The target is an HxlR family transcriptional regulator from Pseudomonadota.

Target sequence: MTEDVRSPPADVFKEACISRRILESLADKWALLLIHRLASGPARTAELRRCIGGISEKMLIQTLRRLERNGFVVRRSFNEVPPRVEYSLTALGASLSEPIRAFDTWVERNIAAVTAAQQAFDGRKD

Starting minibinder sequence: GVEDLTKEELQVRLMMTLMDIVGLKQKREATADTASDEEKAEINRQISINLDIASPYFMEILRRQ

Predicted starting complex, target first:
Amino acid sequence: MTEDVRSPPADVFKEACISRRILESLADKWALLLIHRLASGPARTAELRRCIGGISEKMLIQTLRRLERNGFVVRRSFNEVPPRVEYSLTALGASLSEPIRAFDTWVERNIAAVTAAQQAFDGRKD
Amino acid sequence: GVEDLTKEELQVRLMMTLMDIVGLKQKREATADTASDEEKAEINRQISINLDIASPYFMEILRRQ
Repeated sequence: MTEDVRSPPADVFKEACISRRILESLADKWALLLIHRLASGPARTAELRRCIGGISEKMLIQTLRRLERNGFVVRRSFNEVPPRVEYSLTALGASLSEPIRAFDTWVERNIAAVTAAQQAFDGRKD
Repeated sequence: GVEDLTKEELQVRLMMTLMDIVGLKQKREATADTASDEEKAEINRQISINLDIASPYFMEILRRQ
């Protein structure tokens, strides 16, 4: 989604279709974990692999490419010897970290209440 | 409607729905070799339904930015 094309109701329909494709891409555990980690700052692929246990290099690169294609992540190459490559969130990608952080915050605030409700439900007899 | 939800409510609902889709995709992968065509279609239908549930939350969050 790189162009802002404004027109009658058809544009709203197209935005919904693009939104659905973006959401399908984000509904991936690796994508969500990468956005979460990159919210703390830029990282190299080796660091991301270390922080996100269980991800293969192939899956990491595929996921980063998808996030880059959608405009959530940018790859930067620094002119150093040896060259250093980092990934970071774009402003758009950083905005997606807010829902993730809000959910984590909600869980932190509510985990005791959820646990209590689960225990009460599991202990019920009809 | 979604217009009446707070930012936090929208974000929590979006994340809960996205995590449901993640779980469905994991189930689809885990059962790919043993599931019937009907079972595969049902999982995909559930994913599609949850994408439709998530979309208005996502769109409203973006509109407010």

All structures and outcomes described here are computed predictions rather than measurements.

## Mutant 1: Met19→Tyr

Met19, in the binder's first helix, only grazes the target's Leu32. Is predicted binding better after Met19→Tyr, or not?

Prediction: Better, yes. Tyr19 rests against both Leu32 and Phe103 of the target, so the broad aromatic ring probably covers hydrophobic surface that methionine leaves open. This mutant becomes the incumbent, the design to build on and compare against.

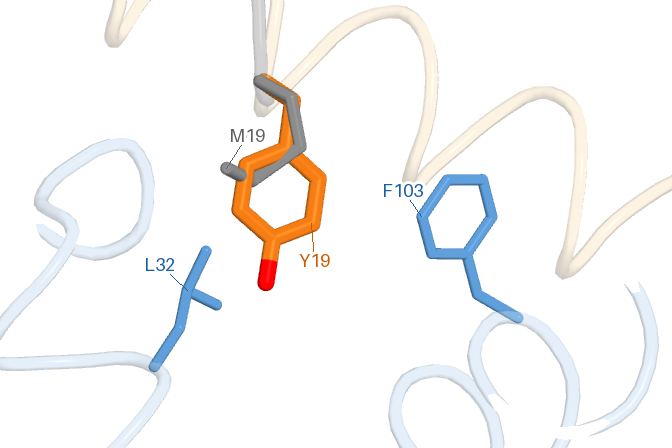
Met19→Tyr, with the old side chain in gray, the new one in orange, and target residues Leu32 and Phe103 in blue. Only one of the repeated predictions is pictured each time, with dashes for its possible hydrogen bonds; only those that persist from model to model count as bonds in the text.

## Mutant 2: Ala54→Ile

In the binder's second helix, Ala54 just reaches the target's Leu23. Does Ala54→Ile weaken or strengthen modelled binding?

Prediction: Weakens it. Ile54 makes fuller contact with Leu23, but binder Leu18 shifts from that residue to target Leu26, and binder Met59 loses target Ser19. The larger side chain may be competing with a neighbour for the same surface. Ala54 stays.

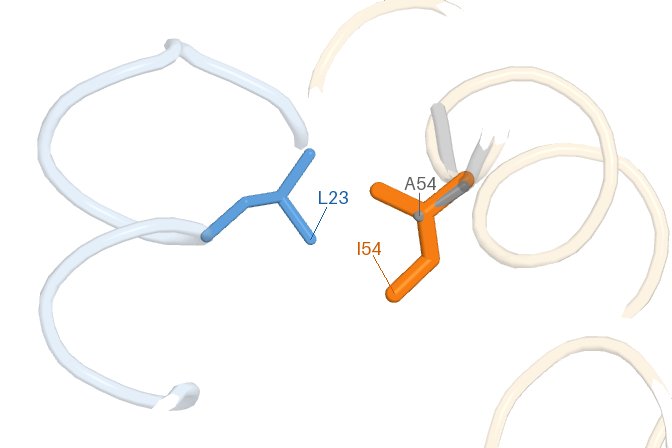
Ala54→Ile beside the target's Leu23.

## Mutant 3: Met15→Ile

Met15, in the binder's first helix, lies among target residues Leu32, Pro99, Ile100 and Phe103. Which better describes the Met15→Ile mutant: a stronger predicted binder than the incumbent, or a weaker one?

Prediction: Neither; it is expected to bind about equally. Ile15 keeps Pro99 and Ile100 but gives up Leu32 and Phe103, while binder Leu18 trades target Leu23 for Leu26. A hydrophobic residue of similar size seems adequate here. The incumbent keeps Met15.

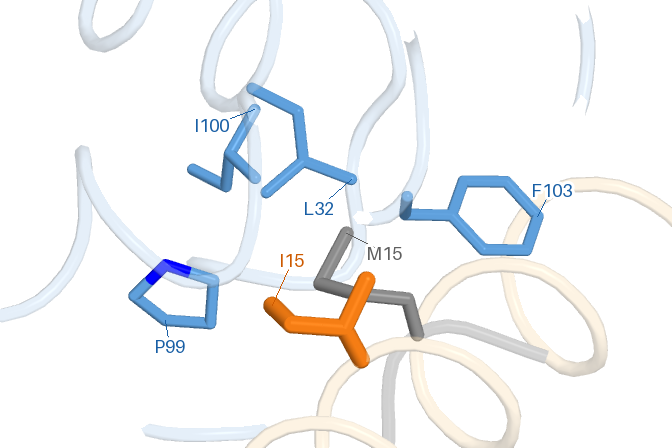
Met15→Ile among target residues Leu32, Pro99, Ile100 and Phe103.

## Mutant 4: Gln11→Val

A turn earlier in the same helix, binder Gln11 lies along the target's Glu98, Pro99 and Ala102. Can you tell whether Gln11→Val improves or worsens computed binding?

Prediction: Worsens it. Val11 touches target Pro99, Ala102 and Phe103, but binder Met15 loses target Pro99 and Ile100, and binder Met16 loses Phe103. Valine branches close to the backbone, and that bulk may hold the helix away from the target. The substitution is dropped.

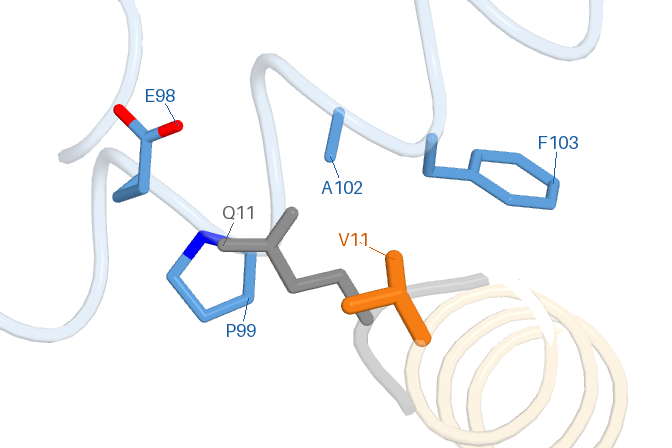
Gln11→Val with target residues Glu98, Pro99, Ala102 and Phe103.

## Mutant 5: Leu62→Gln

Leu62, near the end of the binder's second helix, has no consistent partner on the target. Is the effect of Leu62→Gln on predicted affinity positive, negative, or null?

Prediction: Positive. Gln62 brushes the target's Leu92 and Ser95, and binder Met59 gains target Ala16. However, binder Leu18 leaves target Ala27, and binder Ser55 loses its hydrogen bond to target Ser19. A polar side chain may suit this edge of the interface, though the mixed contacts give no clear explanation. Gln62 joins the incumbent.

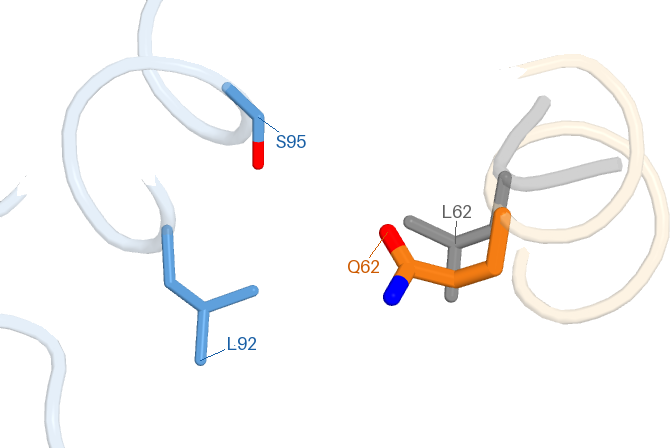
Leu62→Gln near the target's Leu92 and Ser95.

## Mutant 6: Val12→Thr

Val12, in the binder's first helix, sits against the target's aromatic Phe103 and Trp106. Is modelled binding better after Val12→Thr, or not?

Prediction: No, it is far worse. Thr12 has no lasting hold on the target. Binder Gln11 also loses target Ala102, and binder Met15 loses target Leu32 and Phe103. Threonine has nearly valine's shape, so the likely cost is placing a hydroxyl, which needs a hydrogen-bond partner, against a nonpolar patch. Val12 stays.

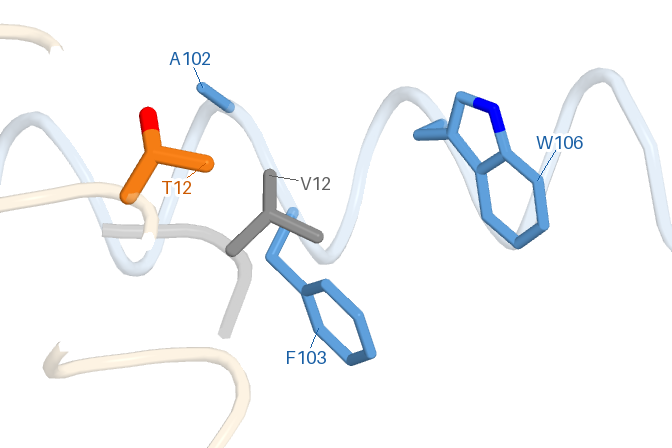
Val12→Thr with target residues Ala102, Phe103 and Trp106.

## Mutant 7: Glu8→Lys

Early in the binder's first helix, Glu8 forms a salt bridge with the target's Arg109. Does Glu8→Lys weaken or strengthen predicted binding?

Prediction: Weakens it greatly. The bridge disappears and Lys8 finds no stable partner, although binder Leu18 regains target Ala27. Reversing the charge probably turns attraction to the arginine into repulsion. Glu8 is retained.

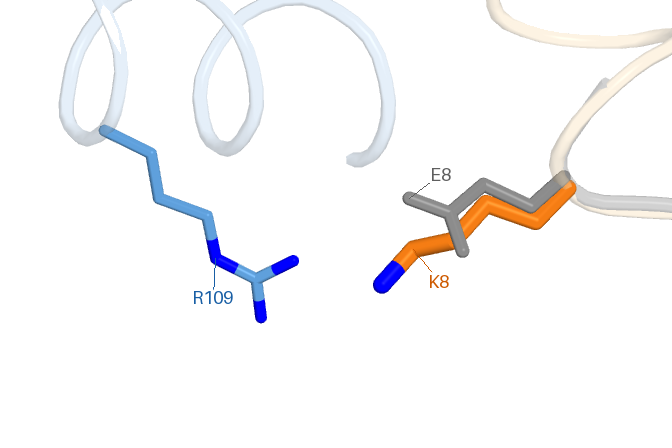
Glu8→Lys and the target's Arg109.

## Mutant 8: Val22→Lys

Further along that helix, binder Val22 meets the target's loop residues Ala27 and Asp28 and the adjoining Lys29. Is the Val22→Lys mutant expected to be a stronger binder than the incumbent, or a weaker one?

Prediction: A much weaker one. Lys22 still touches Asp28 and Lys29, but loses Ala27 and forms no salt bridge with the aspartate. Giving up a compact nonpolar contact while bringing positive charge near Lys29 is the likely penalty. The incumbent stands.

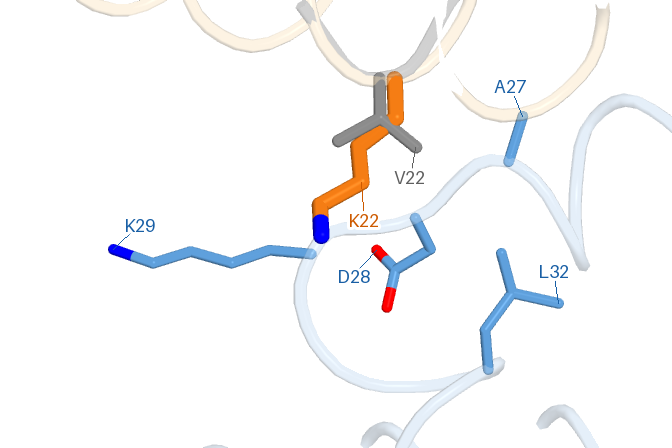
Val22→Lys with target residues Ala27, Asp28, Lys29 and Leu32.

## Mutant 9: Val22→Ile

The incumbent's Val22 still rests on target Ala27, Asp28 and Lys29. Can you tell whether Val22→Ile improves or worsens predicted binding?

Prediction: Neither; it looks neutral. Ile22 keeps the same partners, while binder Leu18 gains target Ala27 and binder Met59 loses target Ala16. Isoleucine preserves valine's branched, nonpolar character, and its extra carbon apparently adds little. Val22 remains.

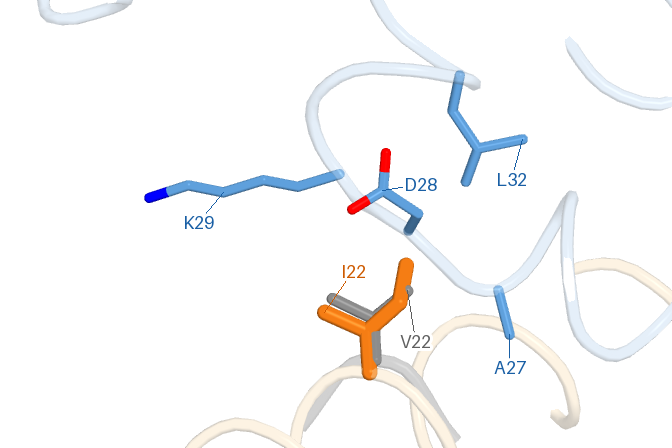
Val22→Ile with target residues Ala27, Asp28, Lys29 and Leu32.

## Mutant 10: Gln11→Gly

In the incumbent's first helix, Gln11 leans on the target's Pro99 and Ala102. Is the effect of Gln11→Gly on computed affinity positive, negative, or null?

Prediction: Positive. Gly11 itself only skims Pro99, but binder Lys7, Val12 and Leu18 gain contacts with target Glu98, Ala102 and Ala27, respectively. On the second helix, binder Phe58 loses target Ser19 and binder Met59 loses target Ala16. Glycine usually destabilizes a helix, yet removing the side chain may let this one settle closer, which also fits the setback with valine. Gly11 is carried forward.

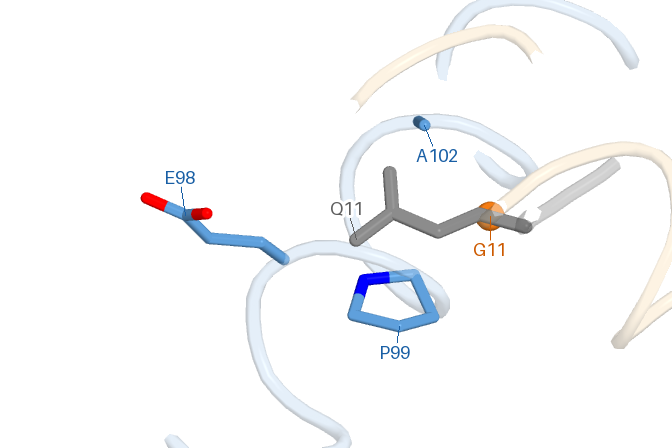
Gln11→Gly opposite target residues Glu98, Pro99 and Ala102.

## Mutant 11: Ile61→Gln

Ile61, late in the binder's second helix, contacts the target's Pro99. Is predicted binding better after Ile61→Gln, or not?

Prediction: No, it is worse. Gln61 keeps Pro99 and adds a hydrogen bond to the backbone of target Ser95, and binder Leu14 also reaches Pro99. These gains do not explain the result; perhaps the new bond fails to repay the cost of taking an amide out of water. Ile61 stays.

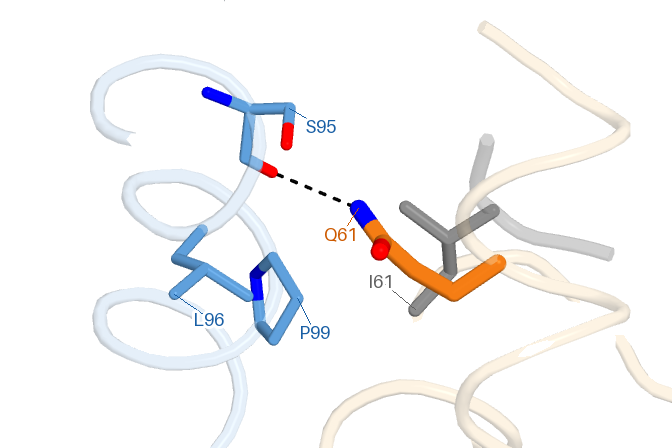
Ile61→Gln beside target residues Ser95, Leu96 and Pro99.

## Mutant 12: Gln26→Glu

Gln26, in the binder's first helix, makes only glancing contact with the target's Lys29. Does Gln26→Glu weaken or strengthen modelled binding?

Prediction: Neither; it holds about steady. Glu26 meets Lys29 just as lightly, and no salt bridge appears. Opposite charges at the rim of an interface may contribute little when water screens them. The incumbent keeps Gln26.

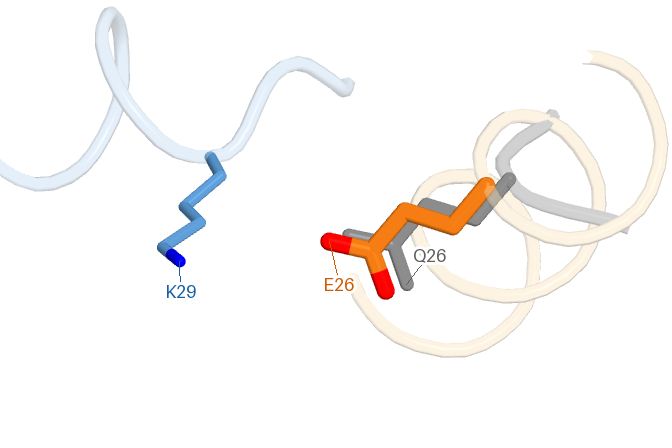
Gln26→Glu near the target's Lys29.

## Mutant 13: Met15→Gly

Binder Met15 now nestles against the target's Pro99, Ile100 and Phe103. Which better describes the Met15→Gly mutant: a stronger predicted binder than the incumbent, or a weaker one?

Prediction: A far weaker one. Gly15 loses Ile100 and scarcely reaches Pro99 and Phe103. Other contacts rearrange, and the hydrogen bond from binder Ser55 to target Ser19, present again in the incumbent, is lost. Removing methionine probably leaves a hydrophobic hollow unfilled and loosens the helix. Met15 is retained.

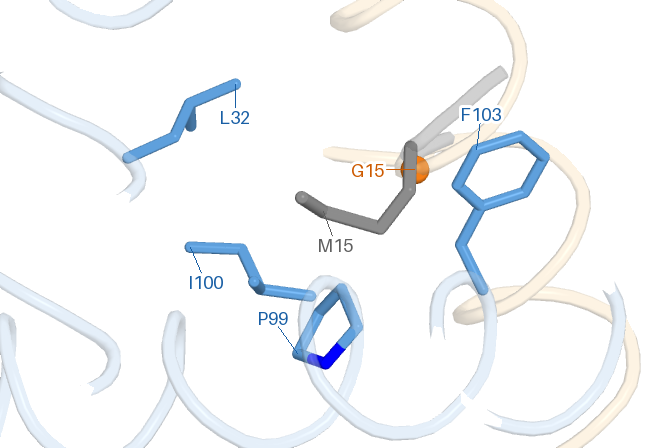
Met15→Gly among target residues Leu32, Pro99, Ile100 and Phe103.

## Mutant 14: Ser48→Trp

Ser48, in the binder's second helix, hydrogen-bonds to the target's Arg20 through its backbone and side chain. Can you tell whether Ser48→Trp improves or worsens computed binding?

Prediction: Neither; it appears neutral. Trp48 lies against Arg20 in place of the hydrogen bonds. Aromatic rings often pair well with arginine, so one kind of interaction may roughly compensate for the other. Ser48 stays.

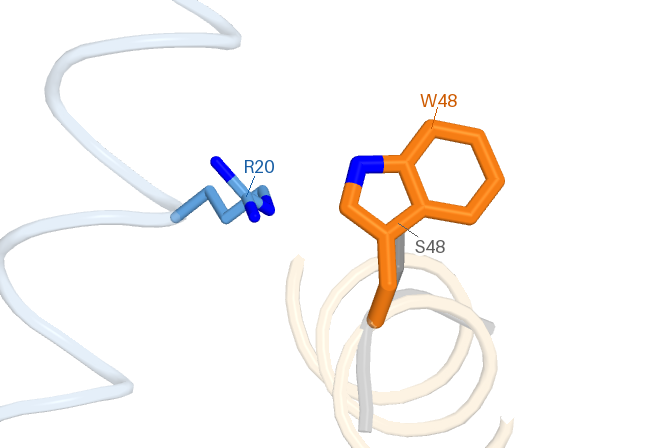
Ser48→Trp beside the target's Arg20.

## Mutant 15: Lys7→His

Near the start of the binder's first helix, Lys7 rests against the target's Glu98. Is the effect of Lys7→His on predicted affinity positive, negative, or null?

Prediction: Essentially null. His7 makes no persistent contact with the target, which suggests that lysine's peripheral contact contributes little in this design. The incumbent keeps Lys7.

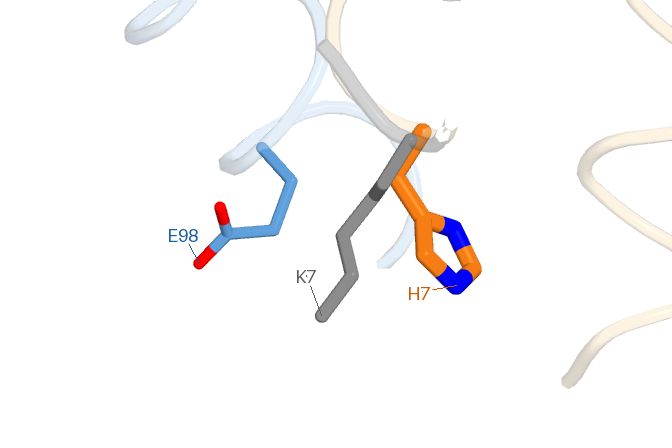
Lys7→His and the target's Glu98.

## Mutant 16: Leu18→Pro

Midway along the binder's first helix, Leu18 touches the target's Leu23, Leu26, Ala27 and Leu32. Is computed binding better after Leu18→Pro, or not?

Prediction: No, it is far worse. The mutant cannot be placed reliably on the target, so its contacts are unknown. Proline lacks the backbone amide hydrogen that a helix relies on, and it probably distorts this one while removing a central hydrophobic anchor. Leu18 stays.

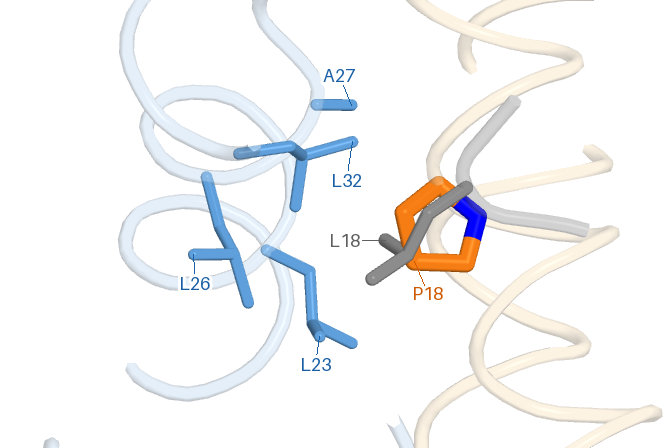
Leu18→Pro, with the mutant overlaid on the incumbent's pose, beside target residues Leu23, Leu26, Ala27 and Leu32.

## Mutant 17: Ser55→Val

Ser55, in the binder's second helix, hydrogen-bonds to the target's Ser19. Does Ser55→Val weaken or strengthen predicted binding?

Prediction: Strengthens it. Val55 fits among target Ala16, Ser19, Arg20 and Leu23, while binder Phe58 regains Ser19 and binder Met59 regains Ala16. Filling this niche with a small nonpolar group seems to be worth more than the hydrogen bond. Val55 enters the incumbent.

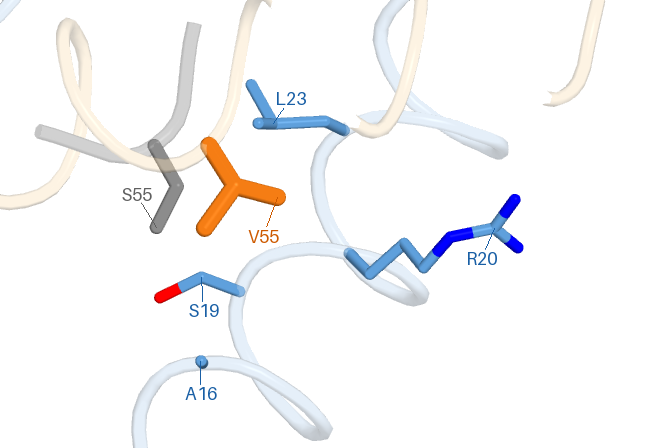
Ser55→Val with target residues Ala16, Ser19, Arg20 and Leu23.

## Mutant 18: Met15→Trp

Binder Met15 remains in contact with the target's Pro99, Ile100 and Phe103. Is the Met15→Trp mutant expected to be a stronger binder than the incumbent, or a weaker one?

Prediction: A much weaker one. Trp15 reaches target Leu32, Ile35, Leu96 and Ile100 and hydrogen-bonds to the backbone of Leu96, but leaves Pro99 and Phe103. Binder Val12 and Met16 both lose target Trp106, and Val12 also loses target Ala102. The large ring probably makes room for itself by prying its neighbours away. Met15 stays.

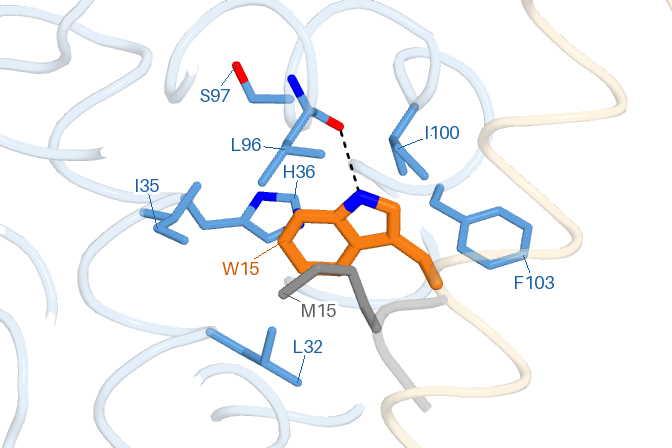
Met15→Trp among target residues including Leu32, Ile35, Leu96, Ile100 and Phe103.

## Mutant 19: Gly11→Ile

Gly11, in the binder's first helix, lies just within reach of the target's Pro99 and Ala102. Can you tell whether Gly11→Ile improves or worsens modelled binding?

Prediction: Worsens it sharply. Ile11 presses on both residues, but binder Val12 loses Ala102, binder Leu18 loses target Leu32, and binder Gln62 loses a hydrogen bond to target Ser95. As with valine at this position, branched bulk seems to act as a wedge. Gly11 remains.

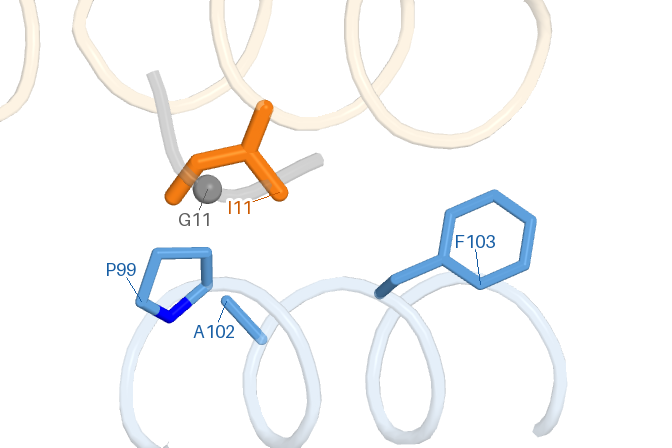
Gly11→Ile opposite target residues Pro99, Ala102 and Phe103.

## What the predictions favor

The best design overall carries Gln11→Gly + Met19→Tyr + Ser55→Val + Leu62→Gln. It is predicted to bind far better than the starting design, and its interface is modelled with confidence.

Final sequence: GVEDLTKEELGVRLMMTLYDIVGLKQKREATADTASDEEKAEINRQISINLDIAVPYFMEIQRRQ

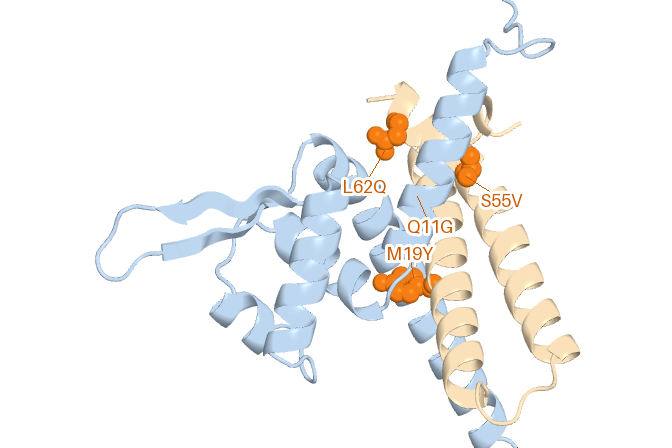
The final complex, with the target in pale blue, the binder in pale orange, and side chains that differ from the start as orange spheres.

On the binder's first helix, the predictions favor a largely hydrophobic face. It has nonpolar Val12 against target Trp106, medium-sized methionine or isoleucine at position 15 against target Pro99 and Ile100, and Leu18 among target Leu23, Leu26 and Leu32. Binder Tyr19 lays an aromatic ring on target Leu32 and Phe103, and valine or isoleucine at position 22 covers the target's loop. Binder position 8 favors a negative charge opposite target Arg109, and glycine fares best of the residues tried at position 11.

On the second helix, they favor alanine at 54, compact nonpolar valine at 55, hydrophobic isoleucine at 61 and polar glutamine at 62, beside target Ser95. Binder Leu51, Phe58 and Met59 add packing, and binder Asp52 forms a salt bridge with target Arg20, though none of these is varied here. Binder positions 7, 26 and 48 tolerate the substitutions tried.

Within the binder, the predictions argue against lysine at 8 or 22, branched bulk at 11 or 54, polar replacements at 12 or 61, emptying or overfilling position 15, and proline at 18.